User: How does this starting design, a 63-residue minibinder, sit on its target, a beta/gamma crystallin from Streptomyces?

Target: MDMKTKRAGFVAAAALAAAFTLAPSASAEGSWSSSISNWKGGDESRRWTDNHNDAASTTVSFSGCSFGGPSSVTLELDRVRDFLPDVSHGQRSNSCNTVSWGEIKTSGQFYFIFIGSTRLSVNSVVTRY

Starting design: MSYAEARARFYGLYQRLREEGIATPEEIYDAFRRFIRRAAAEEGQSFSNEEIFEFFRRFMASL

Predicted starting complex, target first:
Amino acid sequence: MDMKTKRAGFVAAAALAAAFTLAPSASAEGSWSSSISNWKGGDESRRWTDNHNDAASTTVSFSGCSFGGPSSVTLELDRVRDFLPDVSHGQRSNSCNTVSWGEIKTSGQFYFIFIGSTRLSVNSVVTRY
Amino acid sequence: MSYAEARARFYGLYQRLREEGIATPEEIYDAFRRFIRRAAAEEGQSFSNEEIFEFFRRFMASL
């Protein structure tokens, strides 16, 4: 007799354990990790919500990069506003390392933008906030 | 790229978004912003968020 009722649930899966061990579902804020494949200038990351739960710096770490020629790429950190221009928190040059915008004191929804004219691929992207 | 070029190129995308039921100003702005940034990058240009928003306002007013 093998009827099982599975909870539609929510299994924060083994894949997260491989990329970072820090993402309990209730605290998915604070960091995320991913990769970039063949981005063009103007392409955007996923958005994340920063509730300003601690004083941690907002950073973006790249490893395993292909910049298509240049030794670095420009990233811009933006914050969403409804019916108004998004707010730029400035640009940083990433040379396949970690760049920081420091502590962002405003809560909101954020993303970063690739600024460049070549193609961008990155094996490991880690955003902390 | 000029505003006139941006409008002409975006209008087709706008029509497809409308056919798909994507019609809120926020949704159209998001699509417009991404389109403008990508098109500008192809030409080696960049626009500030304020410039993109002004193009968006002109586009919406022209409808």
């Amino acid at each position: 007799m093998d009827m099982k009722t599975k909870r539609a649930g929510f299994v924060a899966a083994a894949a997260l354990a491989a990329a970072f061990t820090l993402a309990p579902s209730a605290s998915a804020e604070g960091s995320w990790s991913s990769s970039i494949s063949n981005w063009k200038g103007g392409d955007e990351s996923r958005r994340w919500t920063d509730n300003h739960n601690d004083a941690a710096s907002t950073t973006v770490s790249f490893s395993g990069c292909s910049f298509g020629g240049p030794s670095s790429v420009t990233l811009e950190l933006d914050r969403v506003r409804d019916f108004l221009p998004d707010v730029s928190h400035g640009q940083r040059s990433n040379s396949c390392n970690t760049v920081s915008w420091g502590e962002i004191k405003t809560s909101g929804q954020f993303y970063f933008i690739f600024i460049g004219s070549t193609r961008l691929s990155v094996n490991s992207v880690v955003t902390r906030y | 790229m000029s505003y006139a070029e941006a409008r002409a190129r975006f209008y087709g995308l706008y029509q497809r978004l409308r056919e798909e039921g994507i019609a809120t100003p926020e949704e159209i702005y998001d699509a417009f912003r991404r389109f403008i940034r990508r098109a500008a990058a192809e030409e080696g240009q960049s626009f500030s968020n304020e410039e993109i928003f002004e193009f968006f306002r002109r586009f919406m007013a022209s409808l």

Advisor: All structures and binding outcomes here are computed predictions, not measurements. The binder's second helix lies against a largely acidic surface. Its Arg33, Arg34, Arg37 and Arg38 form salt bridges among target Asp43, Glu44, Asp78 and Asp86, its Asp30 pairs with target Arg47, and its Glu26 sits near target Asp82. From the third helix, Asn49 hydrogen-bonds to target Asp78 and the Asp86 backbone, while Phe53 rests on the target loop of Phe83, Leu84 and Pro85.

User: Call the best design so far the parent. Would the binder substitutions Asn49Val and Phe53Met be expected to raise or lower its binding?

Advisor: Lower it, most likely, and the candidate has no reliable pose. Valine cannot make the side-chain hydrogen bonds of Asn49, and methionine lacks the flat ring that Phe53 lays on the target loop. Either loss could matter.

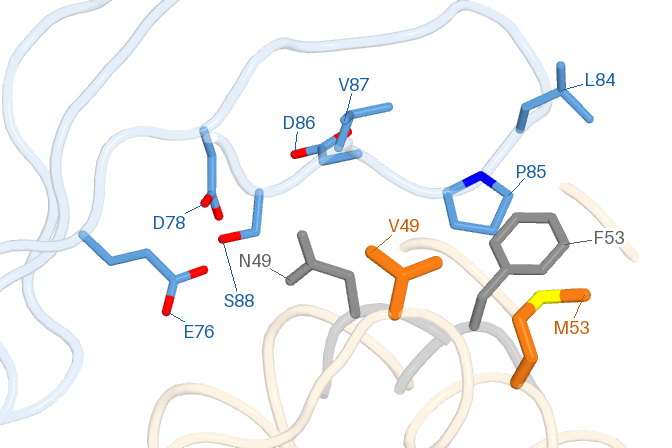
Asn49Val and Phe53Met near target Asp78, Pro85 and Asp86, with old side chains gray, new ones orange and target residues blue. Here and below, any dashes link polar atoms that lie close in one sampled model; some don't hold up in repeat predictions, and the text doesn't count them.

User: What's the verdict on Tyr29Ala, Asp30Glu and Arg37Lys?

Advisor: Unfavourable, with weaker predicted binding and an uncertain placement. In the parent, Tyr29 only grazes target Asp86, Asp30 pairs with target Arg47, and Arg37 bridges target Glu44 and Asp78 while lying against Ile113. The charges are preserved, so side-chain reach and shape may matter too.

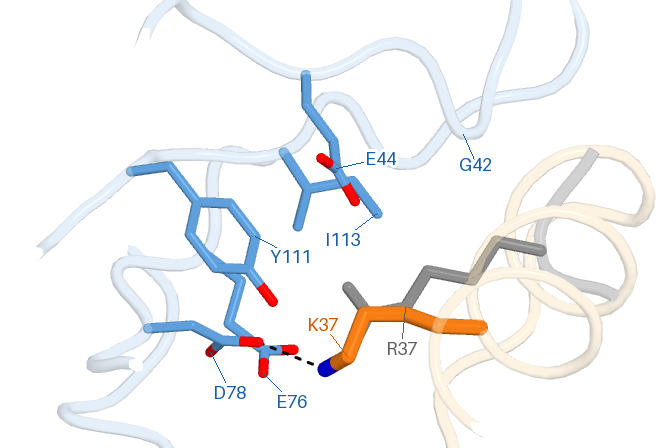
Arg37Lys near target Glu44, Asp78 and Ile113.

User: How does Glu26Lys with Glu42Leu fare against the parent?

Advisor: About equally in the predictions, so the parent stays. Binder Lys26 escapes the repulsion from target Asp82 and pairs with Asp86, but approaches the target's positive Arg47, perhaps cancelling the gain. Binder Leu42 just brushes target Ser117, and binder Arg37 trades target Glu44 for Glu76.

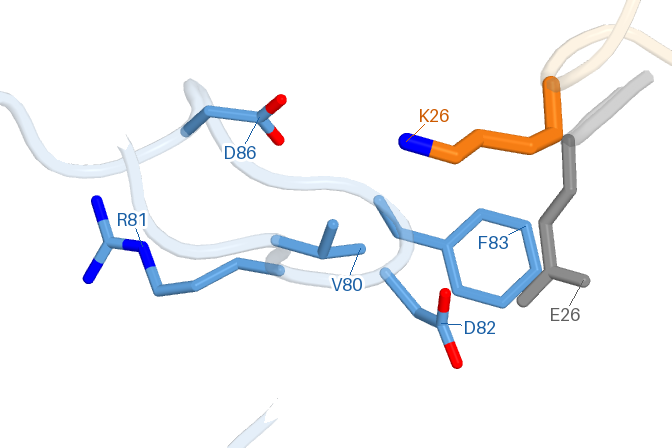
Glu26Lys near target Asp82, Phe83 and Asp86.

User: I only have budget for candidates that improve binding. Does Arg37Asp with Arg38Tyr and Asn49Leu qualify?

Advisor: It doesn't; predicted binding goes down, and no clear pose emerges. Aspartate puts a negative charge where Arg37 meets target acids, tyrosine gives up the salt bridge to target Asp43, and leucine lacks the hydrogen-bonding amide of Asn49. Each is a plausible cost.

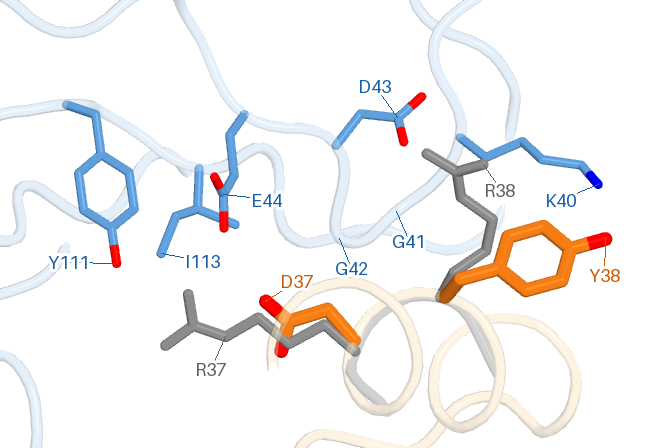
Arg37Asp and Arg38Tyr laid onto the parent's pose, near target Lys40, Asp43 and Glu44.

User: Would Glu26Asn with Ser46His be expected to raise or lower binding?

Advisor: Raise it, most likely, and by a lot. This candidate becomes the parent. Neutral Asn26 replaces repulsion from target Asp82 with a hydrogen bond, nestles against Asp82 and Phe83, and bonds to the Phe83 backbone. In the binder's loop, where serine has no lasting contact, His46 hydrogen-bonds to target Glu76 and rests on Ile115. Binder Arg33 also settles against target Tyr111, though Arg37 loses its bridge to target Glu44. Both substitutions add contacts, so neither can take sole credit.

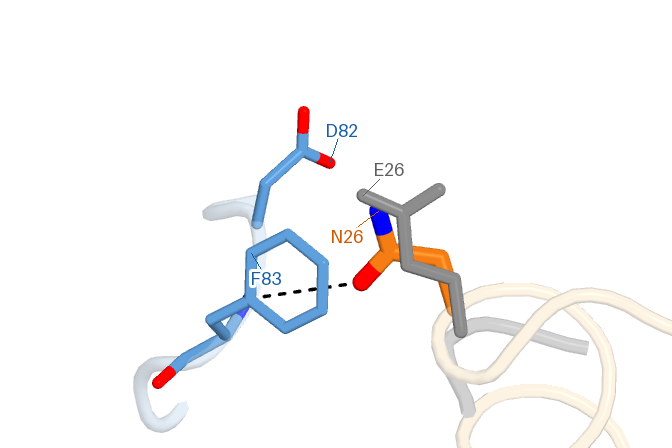
Glu26Asn beside target Asp82 and Phe83.

User: What's the verdict on Asn26Arg and Arg34Asn?

Advisor: Unfavourable, with weaker modelled binding and a shifted pose. Binder Arg26 leaves target Asp82 and Phe83 for Val80, the Arg81 backbone and a salt bridge with Asp86. Like lysine earlier, it comes close to target Arg47. Binder Asn34 sheds its own repulsion from Arg47 and bonds to the target's Gly42 backbone. The new contacts apparently fail to repay what is given up.

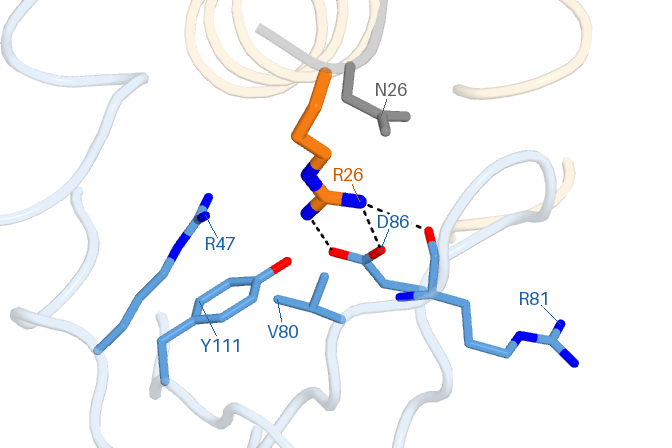
Asn26Arg near target Arg47, Val80, Arg81 and Asp86, with the parent laid onto the new pose.

User: How does the candidate with Tyr29Arg, Arg34Lys, Arg38Glu and Phe53Ser fare?

Advisor: Far worse in the predictions, with no dependable placement. Glutamate reverses the charge that pairs with target Asp43, and serine removes the ring lying on the target's hydrophobic loop. These seem likelier causes than replacing the lightly touching Tyr29 or keeping a positive charge at 34, but none is tested alone.

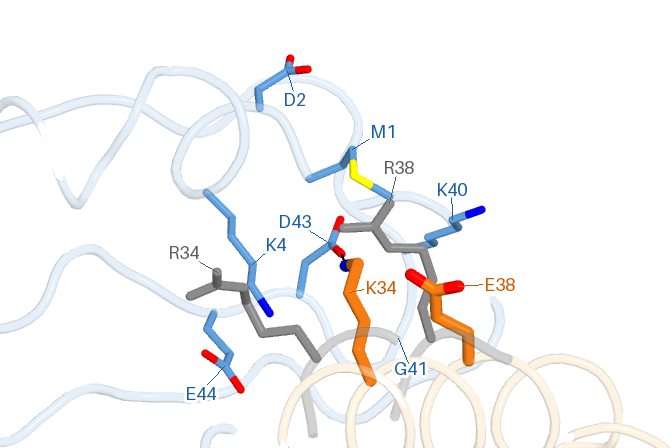
Arg38Glu and Arg34Lys with target Lys40, Asp43 and Glu44.

User: Does Tyr29Ala with Glu43Gln and Glu54Asp qualify for my budget?

Advisor: It qualifies; predicted binding goes up, and all three carry forward. Alanine gives up the tyrosine's faint touch on the target loop, and binder positions 43 and 54 have no steady contact before or after. Binder Arg37 regains target Glu44, while Asn26 loses its hydrogen bond to target Asp82. These contacts don't clearly explain the gain.

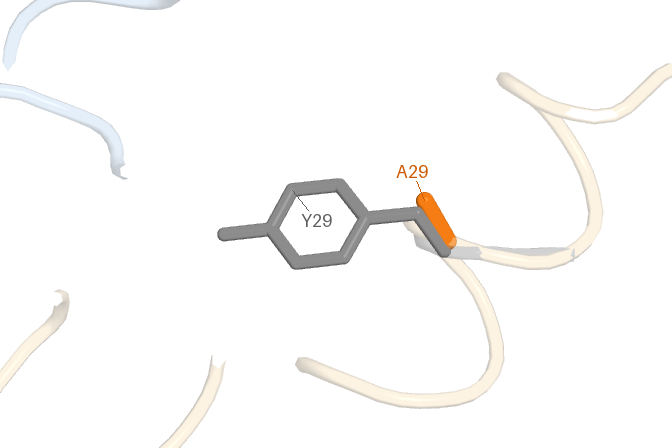
Tyr29Ala, with the parent laid onto the new pose and no target residue close enough to draw.

User: Would Pro25Gly, Arg34Lys, Arg37Gln and Glu50Phe raise or lower binding?

Advisor: Lower it sharply, the predictions say, leaving the pose unresolved. In the parent, both arginines pair with target Glu44, and Arg37 also reaches target Asp78. Neutral glutamine cannot form salt bridges, which may be costly. The contacts of binder Pro25 with target Phe83 and binder Glu50 with target Pro85 could also suffer.

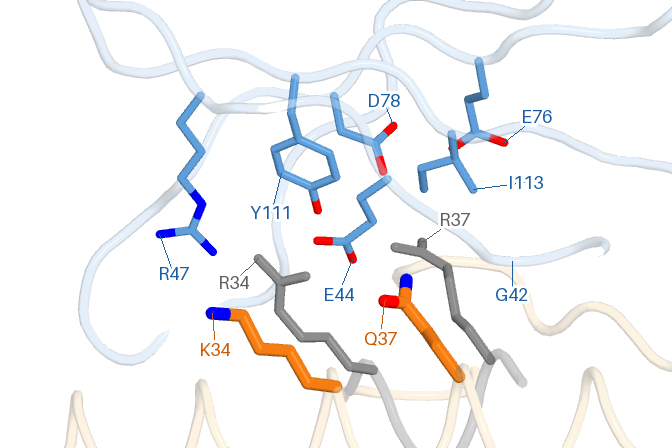
Arg37Gln and Arg34Lys near target Glu44, Arg47 and Asp78.

User: What's the verdict on Arg34His, Arg38Glu and Phe53Leu?

Advisor: Very unfavourable, with much weaker predicted binding and no trustworthy pose. Mostly neutral histidine is a poor partner for target Glu44, and glutamate would face target Asp43 with a like charge. Leucine stays hydrophobic but may cover the target loop less well than a ring.

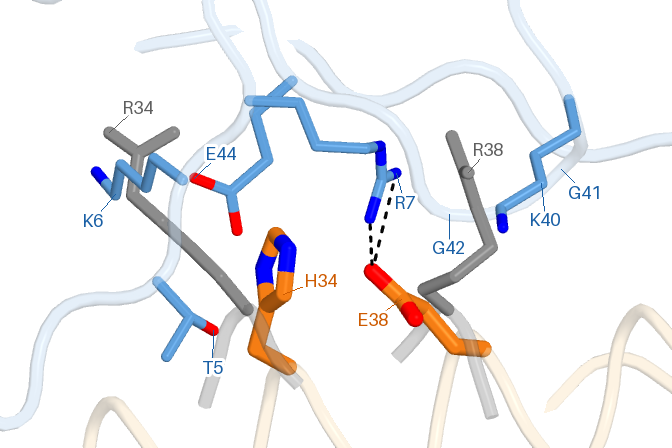
Arg38Glu and Arg34His with target Lys40, Gly42 and Glu44.

User: How does Gly12Pro with Ile22Val fare?

Advisor: About equally, as modelled, so the parent stays. Binder position 12 in the first helix and position 22 in the following loop make no sustained target contact in either design. Binder Arg33 loses its salt bridge to target Asp86 without evident cost.

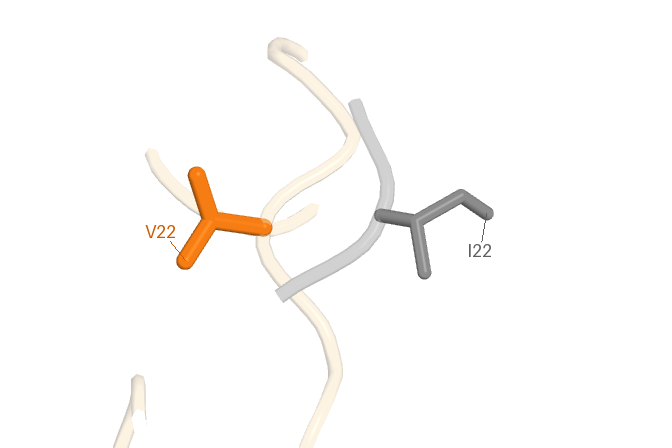
Ile22Val, with the parent laid onto the new pose and no target residue within drawing range.

User: Does the candidate with Gly12Pro, Glu27Asp, Glu42Ala and Phe47Leu earn a place in my budget?

Advisor: It does; computed binding goes up, making it the parent. None of these binder positions holds a target contact before or after. The pose shifts, and binder Arg37 loses its bridge to target Glu44. An indirect effect on how the helices sit is possible, but the contacts leave the gain unexplained.

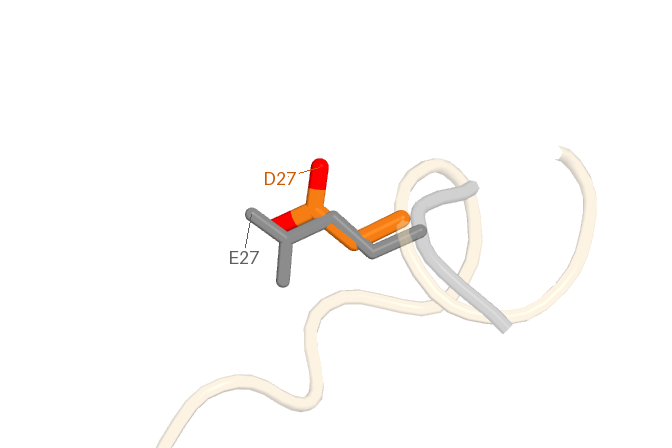
Glu27Asp, with no target residue near enough to show.

User: Would Asn26Gln, Ser48Arg, Asn49Arg and Phe53Leu be expected to raise or lower binding?

Advisor: Lower it greatly, most likely, and the candidate cannot be placed with confidence. Arginine may be too long for the spot where Asn49 bonds to target Asp78 and Asp86. The substitutions at 26 and 53 alter side chains that lean on target Phe83, whereas binder Ser48 has no steady contact to lose.

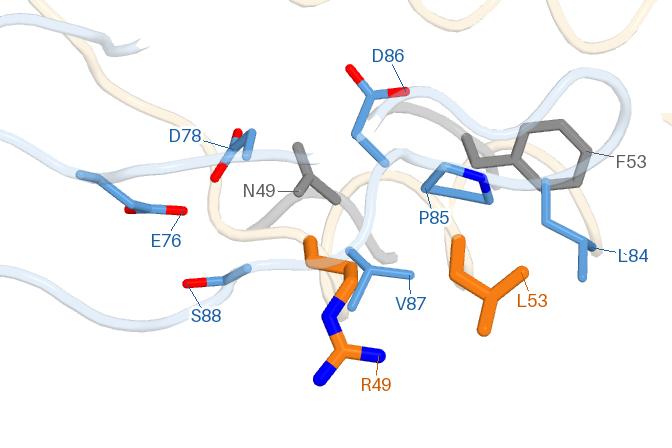
Asn49Arg and Phe53Leu near target Asp78, Leu84, Pro85 and Asp86.

User: What's the verdict on Arg37Thr, Arg38Lys, Ala41Asp and Asn49Trp?

Advisor: Strongly unfavourable for predicted binding, with the pose in doubt. Threonine and bulky tryptophan replace binder residues that engage target Asp78. Aspartate adds charge where the small Ala41 fits against target Gly41. Lysine could still pair with target Asp43, but the individual effects cannot be separated.

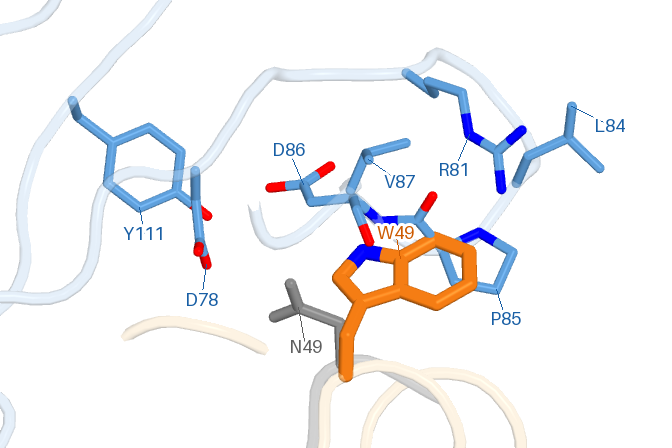
Asn49Trp laid onto the parent's pose, near target Asp78, Pro85 and Asp86.

User: How do Glu20Arg, Ile22Val and Ala31Gly fare together?

Advisor: About equally in the predictions, so none is kept. They lie in the binder's first helix, the next loop and the second helix, and neither old nor new residues steadily touch the target.

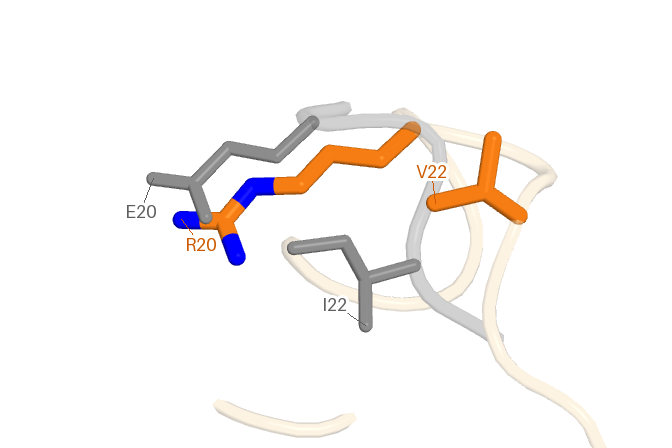
Glu20Arg and Ile22Val, with no target residue close enough to draw.

User: Does Arg37Lys with His46Tyr and Phe53Tyr qualify for my budget?

Advisor: It doesn't; predicted binding falls steeply, with no convincing pose. Lysine lacks the broad guanidinium group of Arg37, which pairs with target Asp78. Tyrosine at 46 may be too large to copy histidine's fit against target Glu76 and Ile115, and at 53 it brings a hydroxyl to a hydrophobic contact. Substitutions that look conservative can be costly together.

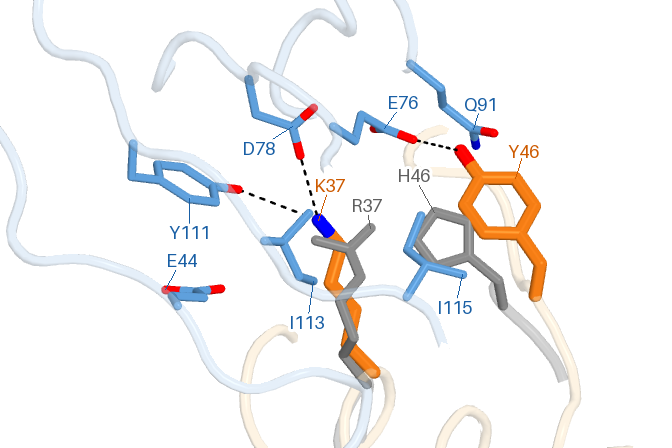
Arg37Lys and His46Tyr near target Glu76, Asp78, Ile113 and Ile115.

User: Which design comes out best, and what does this target want?

Advisor: The best is the current parent: MSYAEARARFYPLYQRLREEGIATPNDIADAFRRFIRRAAAAQGQHLSNEEIFDFFRRFMASL

It carries Gly12Pro, Glu26Asn, Glu27Asp, Tyr29Ala, Glu42Ala, Glu43Gln, Ser46His, Phe47Leu and Glu54Asp. Its modelled interface is confident, and it is predicted to bind far better than the start.

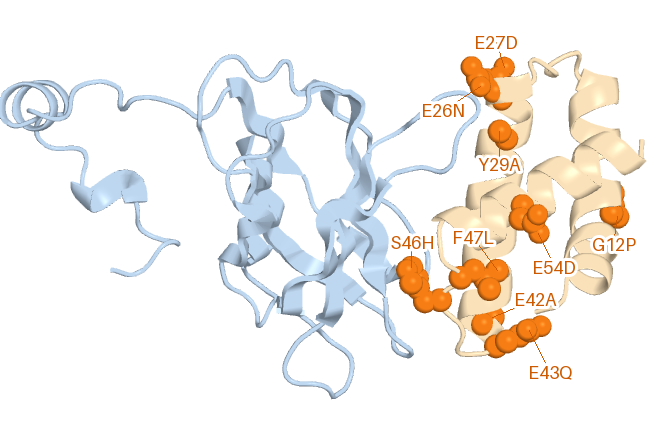
The final complex, with the target pale blue, the binder pale orange and side chains that differ from the start as orange spheres.

The predictions favour binder arginines at 33, 34, 37 and 38 facing the target's acids, with Asp30 opposite target Arg47 and a small Ala41 against target Gly41. They also favour Asn49 bonding to target Asp78 and Asp86, and Phe53 covering the target's Phe83 to Pro85 loop. The largest predicted gain comes jointly from a neutral Asn26 beside target Asp82 and Phe83 and a His46 reaching target Glu76 and Ile115.

They argue against acids at binder positions 37 or 38, and show no clear benefit from a positive charge at 26. Every candidate replacing Arg37, Arg38, Asn49 or Phe53 is predicted to bind more weakly, although always alongside other substitutions. Positions outside the interface appear more tolerant and can bring gains that direct contacts don't explain.